# Mutating an antibody Fv against a DUF2917 protein

The target is a DUF2917 domain-containing protein from Xanthomonadales.

Target sequence: MGLSDAPIASRAKGTISGWEPGTEFSLENGQVWKVLKGKLRLDSPRESPEIRVVPGIAGRWFLEVDPELPKARVYRID

Starting Fv, with heavy (H:) and light (L:) chains each numbered sequentially: VH: QVQLQQSGAEVKKPGESLKISCKGSGYTFTDGYIGWVRQMPGKGLEWMGIIDPGNGGTRYSPSFQGQVTISADKSISTAYMQWSSLKASDTAMYYCARNKGSRFIVSGSRGTLNFAIWGQGTMVTVSS VL: DIQMTQSPSTLSASVGDRVTITCRASQSVGHDLAWYQQKPGKAPKLLIYQAENLASGVPSRFSGSESGTEFTLTISSLQPDDFATYYCQQYRGSTVTFGQGTKLEIK

A model of the two together, with the target as the first chain:
């Protein structure tokens, strides 16, 4: 079900002010994740925030910039 | 409003040189890629290459490497394609297109190569 | 080099029909696939990006789906404005390849 999948934690490179389909997140761990679904504008830009990429059902992945905000559905492209 | 305006139709003879243009407006020209697409009469779309107008970096389709030169002048928001010696087989419609970017660009990413904005095309006819 | 093979090459249909056009990639492109519509004498128009995302201003009768390396464009109820040529395009990484096109003609 996800026993081999664990959340990924890393800082994002650069300033994040929001996302929409097509937004690419480059992580300091070397991974690059692209938004497939989801759109959000942050009220304040986040400089190099700690982020998490968490597994979901059916092999989906979700990127969490802030635990209290909606996640973006993402896929890895690196 | 985002627009790409291409230079007018050209009628040339084999062996002549040509430079056609694609001017962007309504956006920051260096925030996205400009791609070039050929369409021969009655045929499909063929990607020729892209340019990053910010640094001038280019990438060509293997089929077009060495056949054309893609360039840009960011000071006037204009991309170019040029041939040093045209052939009859260069007769085609040539489109420029801007990629569908994300307004939330992180770490200098220019977005991805799905083309949301297209120029009107430049018809190039090369005949004896 | 990633090849994109469209089928069918030509499709005849009537207004109101449900139409499907298929595109197969020679290797995985993930979700990085777009669909374009082109009418004679006009530039292509982006319909779908990232396999299933509808581009701005595109009618909801257009939809995309994916399964592995196979991608499908569906028009749920064909309108007169939809008779055109359709192209798929992969954009995985820095390379771009178009399918050869599918001409949708009035029956």
């Amino acid at each position: 079900m996800g026993l081999s999948d664990a959340p990924i934690a890393s800082r994002a490179k650069g300033t994040i002010s929001g996302w929409e389909p097509g937004t690419e997140f480059s992580l300091e761990n070397g991974q690059v994740w692209k938004v497939l679904k989801g759109k959000l504008r942050l009220d304040s830009p986040r400089e190099s925030p700690e982020i998490r990429v968490v597994p979901g059902i059916a092999g989906r992945w979700f990127l969490e910039v802030d635990p209290e905000l909606p996640k973006a559905r993402v896929y890895r492209i690196d | 409003q985002v627009q790409l305006q291409q230079s007018g139709a050209e009628v040339k003879k084999p062996g002549e040189s040509l430079k056609i243009s694609c001017k962007g407006s309504g956006y920051t020209f260096t925030d996205g890629y400009i791609g070039w697409v050929r369409q021969m009469p009655g045929k499909g779309l063929e990607w020729m290459g892209i340019i990053d107008p910010g640094n001038g970096g280019t990438r060509y389709s293997p089929s077009f490497q060495g056949q054309v030169t893609i360039s840009a002048d960011k000071s006037i928001s204009t991309a170019y394609m040029q041939w040093s010696s045209l052939k009859a087989s260069d007769t085609a419609m040539y489109y420029c297109a801007r990629n569908k970017g994300s307004r939330f660009i992180v770490s200098g990413s220019r977005g991805t190569l799905n083309f949301a904005i297209w120029g009107q095309g430049t018809m190039v006819t090369v005949s004896s | 080099d990633i090849q994109m093979t469209q089928s069918p090459s030509t499709l005849s249909a009537s207004v109101g029909d449900r139409v499907t056009i298929t595109c197969r990639a020679s290797q995985s492109v993930g979700h990085d696939l777009a669909w374009y519509q082109q009418k004679p004498g006009k530039a292509p128009k982006l319909l779908i990006y990232q396999a299933e995302n509808l581009a701005s201003g595109v009618p909801s009768r257009f939809s995309g789906s994916e399964s592995g390396t196979e991608f499908t464009l569906t028009i749920s109820s064909l309108q007169p404005d939809d008779f055109a040529t359709y192209y798929c395009q992969q954009y995985r990484g820095s390379t771009v390849t178009f399918g050869q096109g599918t001409k949708l003609e009035i029956k």

All structures and binding changes here are computed predictions, not measurements.

## CDR-H3 and the light-chain loops

H:Val106, in CDR-H3, grazes target Lys13, Thr15, Ile16, Thr23 and Glu24. Does the Fv bind better with arginine in place of H:Val106?

No, it is predicted to bind far worse, and the starting design remains the running best. The variant cannot be placed reliably on the target. A long, charged side chain may not fit where the compact valine sits, especially near target Lys13.

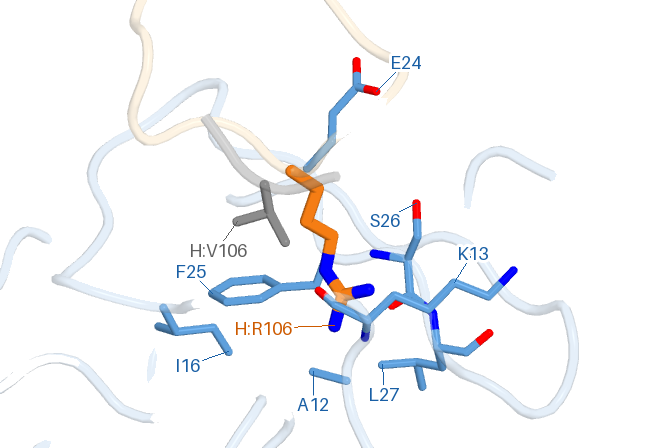
Arginine (orange) in place of H:Val106 (gray), overlaid on the earlier pose, with target residues including Lys13, Ile16 and Glu24 in blue. These views use one predicted model apiece and draw its polar contacts as dashes; the text goes by what most predictions agree on, which may be fewer bonds.

H:Gly111, in CDR-H3, brushes target Glu24, while L:His31, in CDR-L1, rests against target Leu36 and Tyr75. What is the impact of phenylalanine in place of H:Gly111 together with tyrosine in place of L:His31?

Predicted binding strength drops sharply, and the pair is discarded. No dependable pose emerges. Both mutations add bulk and could crowd the interface, but this trial cannot separate their effects.

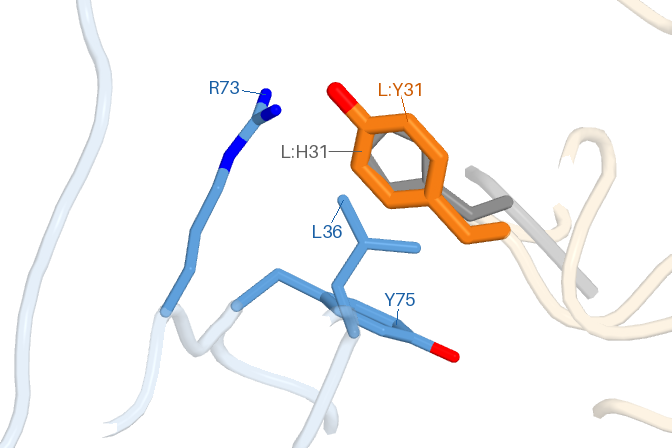
Tyrosine in place of L:His31, with target Leu36, Arg73 and Tyr75.

L:Val96, in CDR-L3, has no consistent contact with the target. Would you regret ordering alanine in place of L:Val96?

Not really; predicted binding is about the same, and the running best keeps valine. Alanine makes no lasting contact either, so trimming this side chain probably takes nothing from the interface.

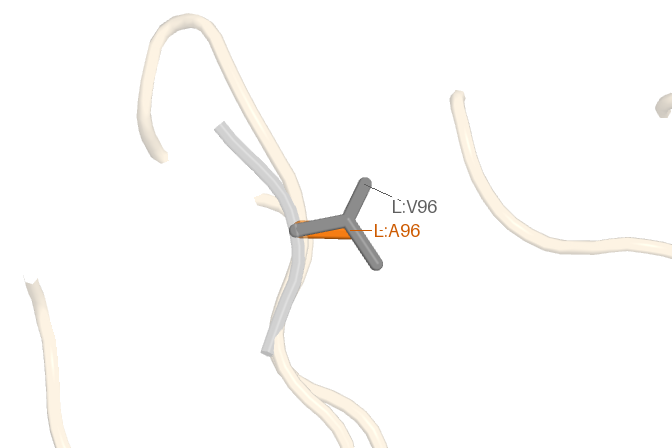
Alanine in place of L:Val96, with no target residue near enough to draw.

H:Phe104, in CDR-H3, lies against target Ser17, Gly18, Trp19, Glu20 and Arg41. Does lysine in place of H:Phe104 improve binding?

No, modelled binding is far worse, so phenylalanine stays. The complex no longer has a trustworthy arrangement. A flat ring can cover a stretch of loop in a way that a thin, flexible lysine probably cannot, and the added positive charge may repel target Arg41.

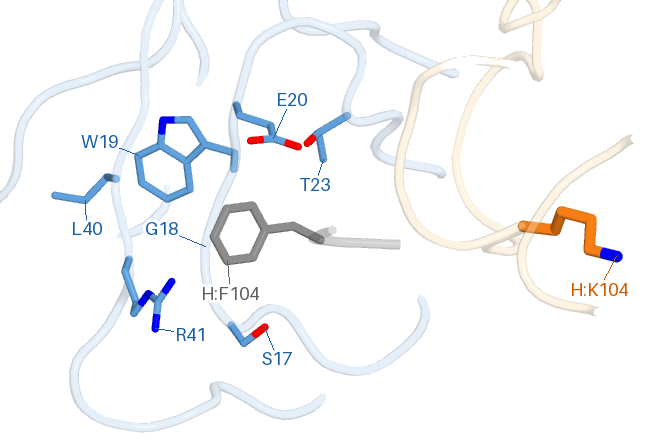
Lysine in place of H:Phe104, overlaid on the earlier pose, with target Ser17, Gly18, Trp19, Glu20 and Arg41.

## Around target Lys34 and Glu24

H:Thr112, in CDR-H3, leans on Lys34 in a target strand. How does aspartate in place of H:Thr112 affect binding strength?

Predicted strength increases, and this variant becomes the running best. Aspartate keeps the packing and adds a salt bridge to target Lys34, while L:Gln50 gains contact with target Leu36. The lysine now has two acidic partners, H:Asp112 and L:Asp32. That attraction apparently outweighs the cost of sitting near the negative charge of target Glu24.

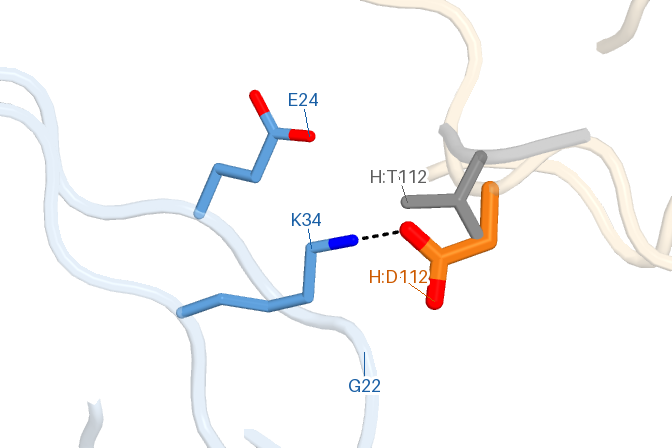
Aspartate in place of H:Thr112, with target Gly22, Glu24 and Lys34.

In the new running best, H:Val106 only skims target Gly14 and Thr15. Is threonine in place of H:Val106 a mutation you would regret?

Not really; computed binding hardly moves, and valine is retained. Threonine settles against target Glu24 without evident benefit. It has nearly the shape of valine, which suggests that arginine's problem here is size or charge more than polarity.

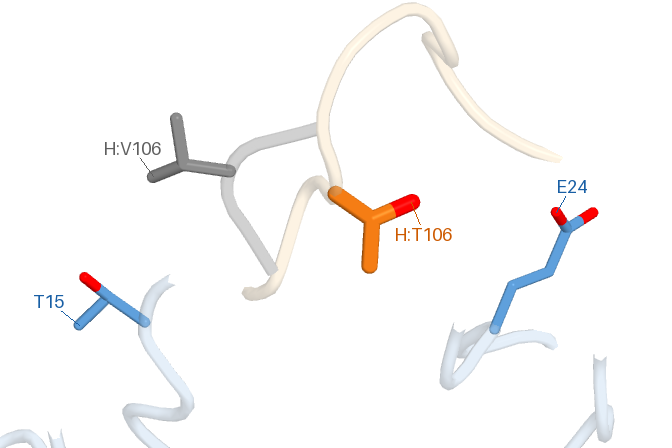
Threonine in place of H:Val106, with target Thr15 and Glu24.

## Around target Ile77, Thr15 and Lys37

L:Arg92, in CDR-L3, rests on target Ile77. Does the Fv bind better with serine in place of L:Arg92?

No, the prediction is far worse, and arginine stays. Serine makes no stable target contact. Packing also disappears between H:Asp112 and target Lys34, L:Asp32 and target Tyr75, and L:Gln50 and target Pro21, although L:Asn53 picks up that proline. These scattered losses suggest that arginine helps seat the neighboring loops, which may matter more than its own contact.

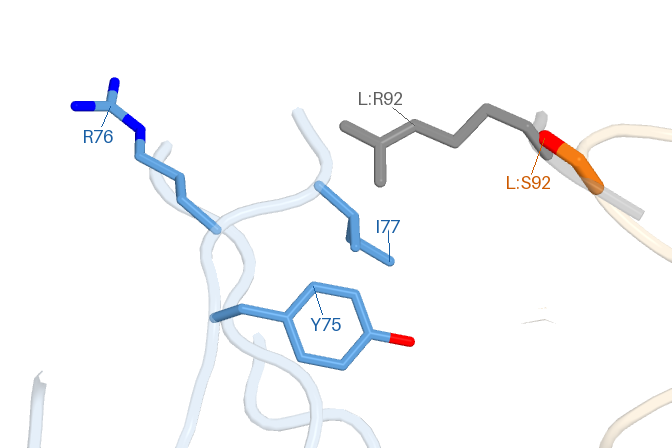
Serine in place of L:Arg92, with target Tyr75, Arg76 and Ile77.

H:Ile105, in CDR-H3, makes only glancing contact with target Thr15. What does alanine in place of H:Ile105 do to binding strength?

Predicted strength is essentially unaffected, and the running best stands. Alanine has no persistent target contact, but isoleucine seems to offer little to lose, despite sitting next to H:Phe104.

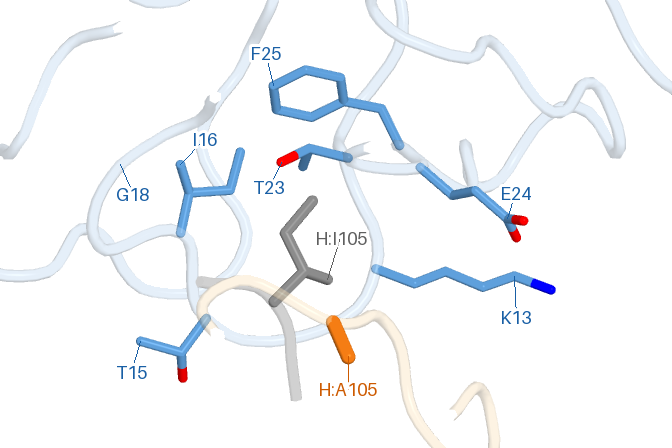
Alanine in place of H:Ile105, with target residues including Thr15, Ile16, Gly18 and Thr23.

L:Asn53, in CDR-L2, hydrogen-bonds to target Lys37 and to the backbone of target Leu36. Would you regret ordering aspartate in place of L:Asn53?

Probably; predicted binding gets worse, so asparagine is kept. Aspartate forms a salt bridge with target Lys37, and H:Arg103 gains a backbone hydrogen bond to target Glu20, but the bond to target Leu36 is gone. Asparagine's amide can donate a hydrogen to a backbone carbonyl, whereas a carboxylate cannot. The new charge pair seems not to repay that loss.

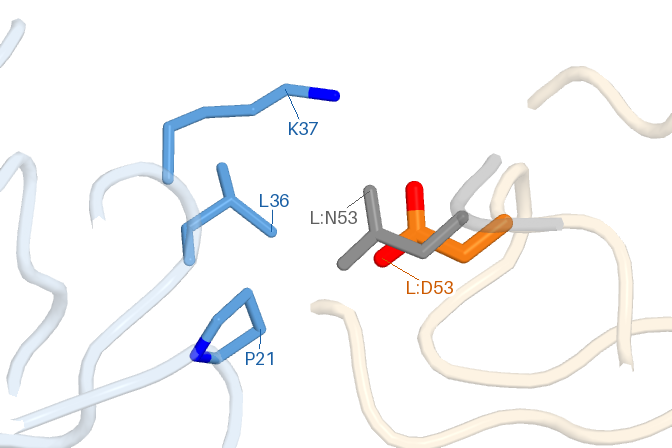
Aspartate in place of L:Asn53, with target Pro21, Leu36 and Lys37.

## The target loop from Ser17 to Glu20

H:Phe104 covers this loop and target Arg41. L:Asp32, in CDR-L1, forms a salt bridge with target Lys34 and both packs against and hydrogen-bonds to target Tyr75. Is binding better with leucine in place of H:Phe104 and serine in place of L:Asp32?

No, it is predicted to be far worse, and neither mutation is kept. Leucine merely grazes target Ser17, and serine scarcely reaches target Lys34 and Tyr75. H:Ile105 gains contact with target Gly18, but H:Arg103 loses its salt bridge to target Glu20, and L:Arg92 leaves target Ile77. Losing the ring, the acid or both could be responsible.

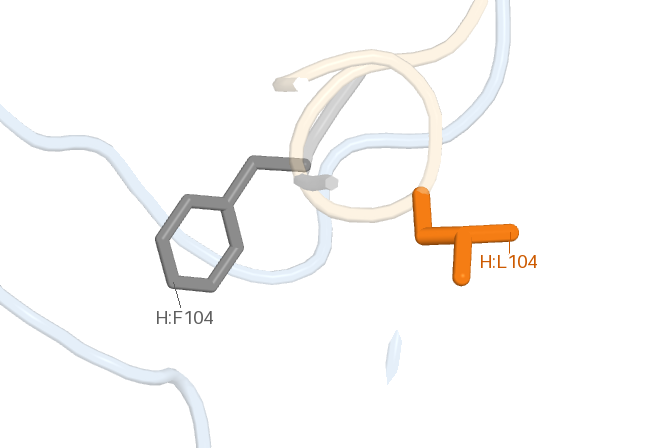
Leucine in place of H:Phe104, with the earlier binder overlaid on the new pose and no target residue near enough to draw.

With phenylalanine still against the loop and target Arg41, what is the impact of tyrosine in place of H:Phe104?

Modelled binding strength is about the same, so the running best is unchanged. Tyrosine covers the same four loop residues and touches target Thr23 instead of Arg41. Alongside the lysine and leucine trials, this suggests that an aromatic ring is what counts, with the hydroxyl adding little.

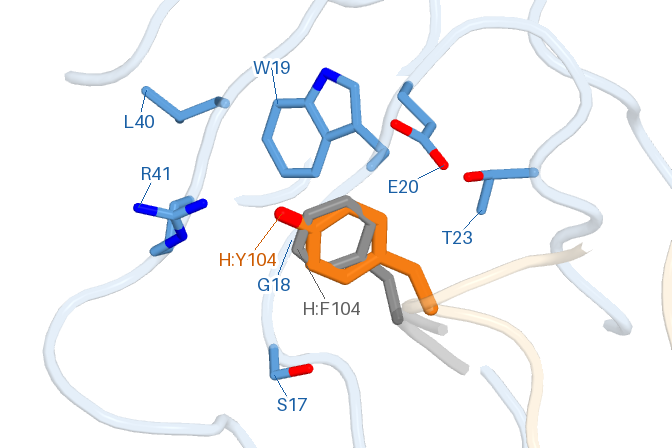
Tyrosine in place of H:Phe104, with target Ser17 through Glu20, Thr23 and Arg41.

## The light chain facing target Leu36 and Tyr75

L:Gln50, in CDR-L2, sits against target Pro21 and Leu36 and hydrogen-bonds to target Tyr75 and the backbone of target Val35. Is isoleucine in place of L:Gln50 an order you would regret?

Probably; binding is expected to weaken, and glutamine stays. Isoleucine touches target Pro21, Leu36 and Tyr75 but makes neither hydrogen bond. Elsewhere, H:Ser102 gains a hydrogen bond to target Thr23, while the losses include L:Asn53's bond to target Lys37 and H:Arg103's salt bridge to target Glu20. Hydrophobic contact appears to be a poor substitute for glutamine's directional bonds.

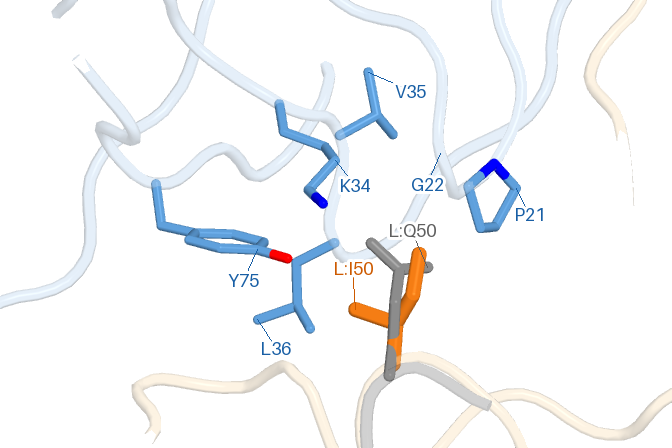
Isoleucine in place of L:Gln50, with target Pro21, Val35, Leu36 and Tyr75.

L:His31 lies against target Leu36 and Tyr75. Does the Fv bind better with aspartate in place of L:His31?

No, computed binding is far worse, and histidine is retained. With no reliable pose, there are no new contacts to inspect. A small, charged group probably suits this largely nonpolar patch poorly. The earlier tyrosine variant hints that not every ring will do either, though it carries a second mutation.

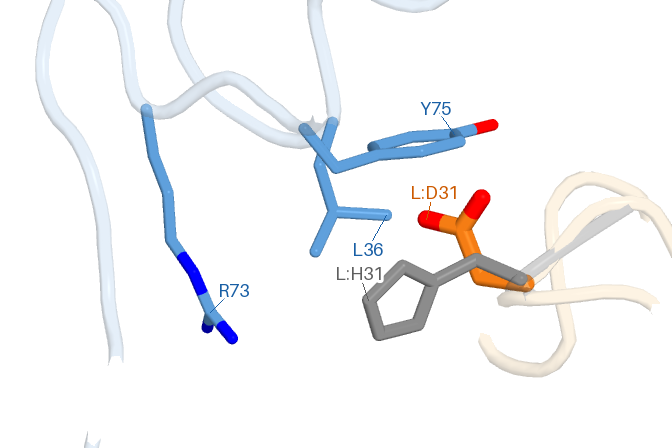
Aspartate in place of L:His31, overlaid on the earlier pose, with target Leu36, Arg73 and Tyr75.

L:Gly30, in CDR-L1, makes no regular contact with the target. How does lysine in place of L:Gly30 affect binding strength?

Predicted strength increases, and the lysine joins H:Asp112 in the running best. It lies against target Tyr75, so the gain plausibly comes from its long aliphatic stem supplying surface that glycine lacks. H:Arg103 also gains a backbone hydrogen bond to target Glu20. L:Arg92 loses contact with target Ile77, further suggesting that this contact alone does not explain the serine result.

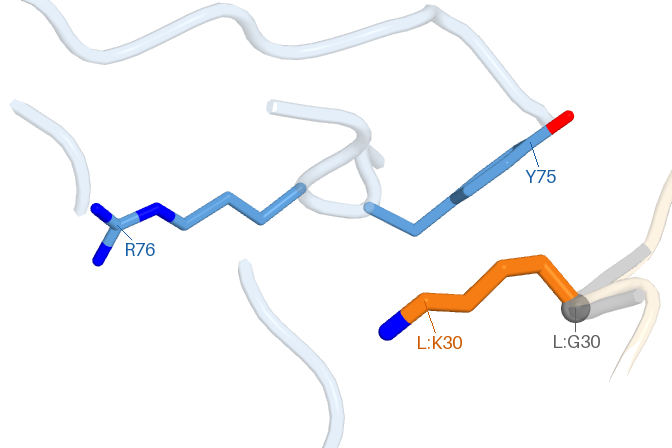
Lysine in place of L:Gly30, with target Tyr75 and Arg76.

## CDR-H3 beside target Glu20 and Thr23

H:Gly101 and H:Ser102 both lightly touch target Glu20, and the serine also brushes target Thr23. Would you regret ordering leucine in place of H:Gly101 with asparagine in place of H:Ser102?

No, the pair improves predicted binding, and both enter the running best. Leucine still only skims target Glu20. Asparagine fits against target Glu20 and Thr23 and hydrogen-bonds to that threonine and the backbone of target Pro21. Its longer reach and amide group offer a plausible explanation, but leucine might also shape the loop, and neither mutation is tested alone.

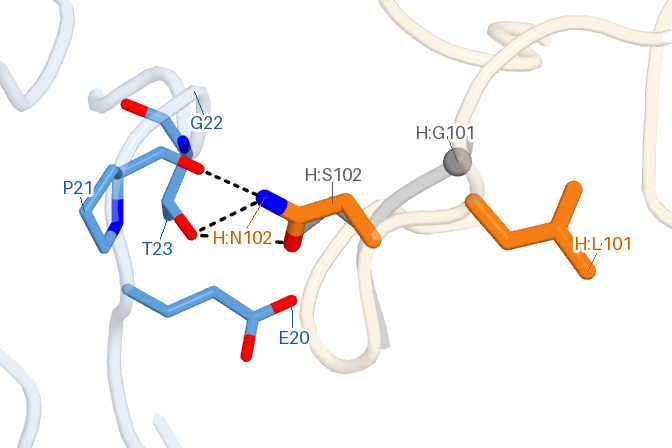
Leucine in place of H:Gly101 and asparagine in place of H:Ser102, with target Glu20, Pro21, Gly22 and Thr23.

## The whole interface

The best design overall carries H:Leu101, H:Asn102, H:Asp112 and L:Lys30. It is predicted to bind far better than the starting Fv, with a confidently modelled interface.

Final sequence: VH: QVQLQQSGAEVKKPGESLKISCKGSGYTFTDGYIGWVRQMPGKGLEWMGIIDPGNGGTRYSPSFQGQVTISADKSISTAYMQWSSLKASDTAMYYCARNKLNRFIVSGSRGDLNFAIWGQGTMVTVSS VL: DIQMTQSPSTLSASVGDRVTITCRASQSVKHDLAWYQQKPGKAPKLLIYQAENLASGVPSRFSGSESGTEFTLTISSLQPDDFATYYCQQYRGSTVTFGQGTKLEIK

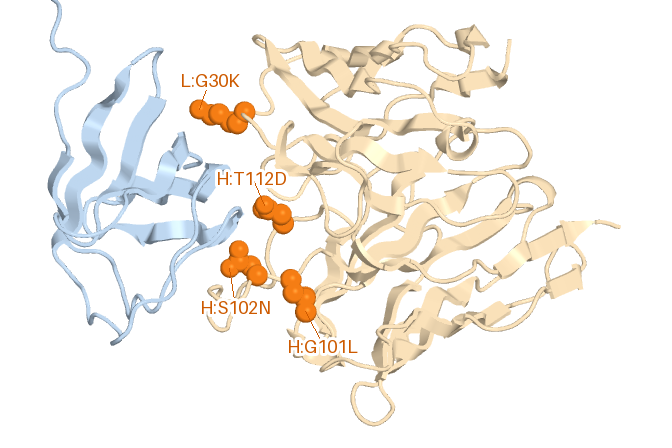
The final complex, with the target pale blue, the binder pale orange and the side chains that differ from the start as orange spheres.

On the heavy chain, the predictions favor an aromatic ring at H:104, phenylalanine or tyrosine, over the target loop from Ser17 to Glu20, and an acid at H:112 facing target Lys34. They also favor H:Leu101 and H:Asn102 as a pair, next to H:Arg103 and its salt bridge with target Glu20.

On the light chain, they favor the amides L:Gln50 and L:Asn53, which bond to the backbone of target Val35 and Leu36. L:Lys30, L:His31 and L:Asp32 gather around target Tyr75, with the aspartate also pairing with target Lys34. L:Arg92 is worth keeping, apparently for indirect support.

Alanine at H:105 or L:96 and threonine at H:106 make little predicted difference. The predictions argue against lysine at H:104, arginine at H:106, aspartate at L:31 and serine at L:92, and against trading a backbone-binding amide for a charge or a hydrophobic side chain.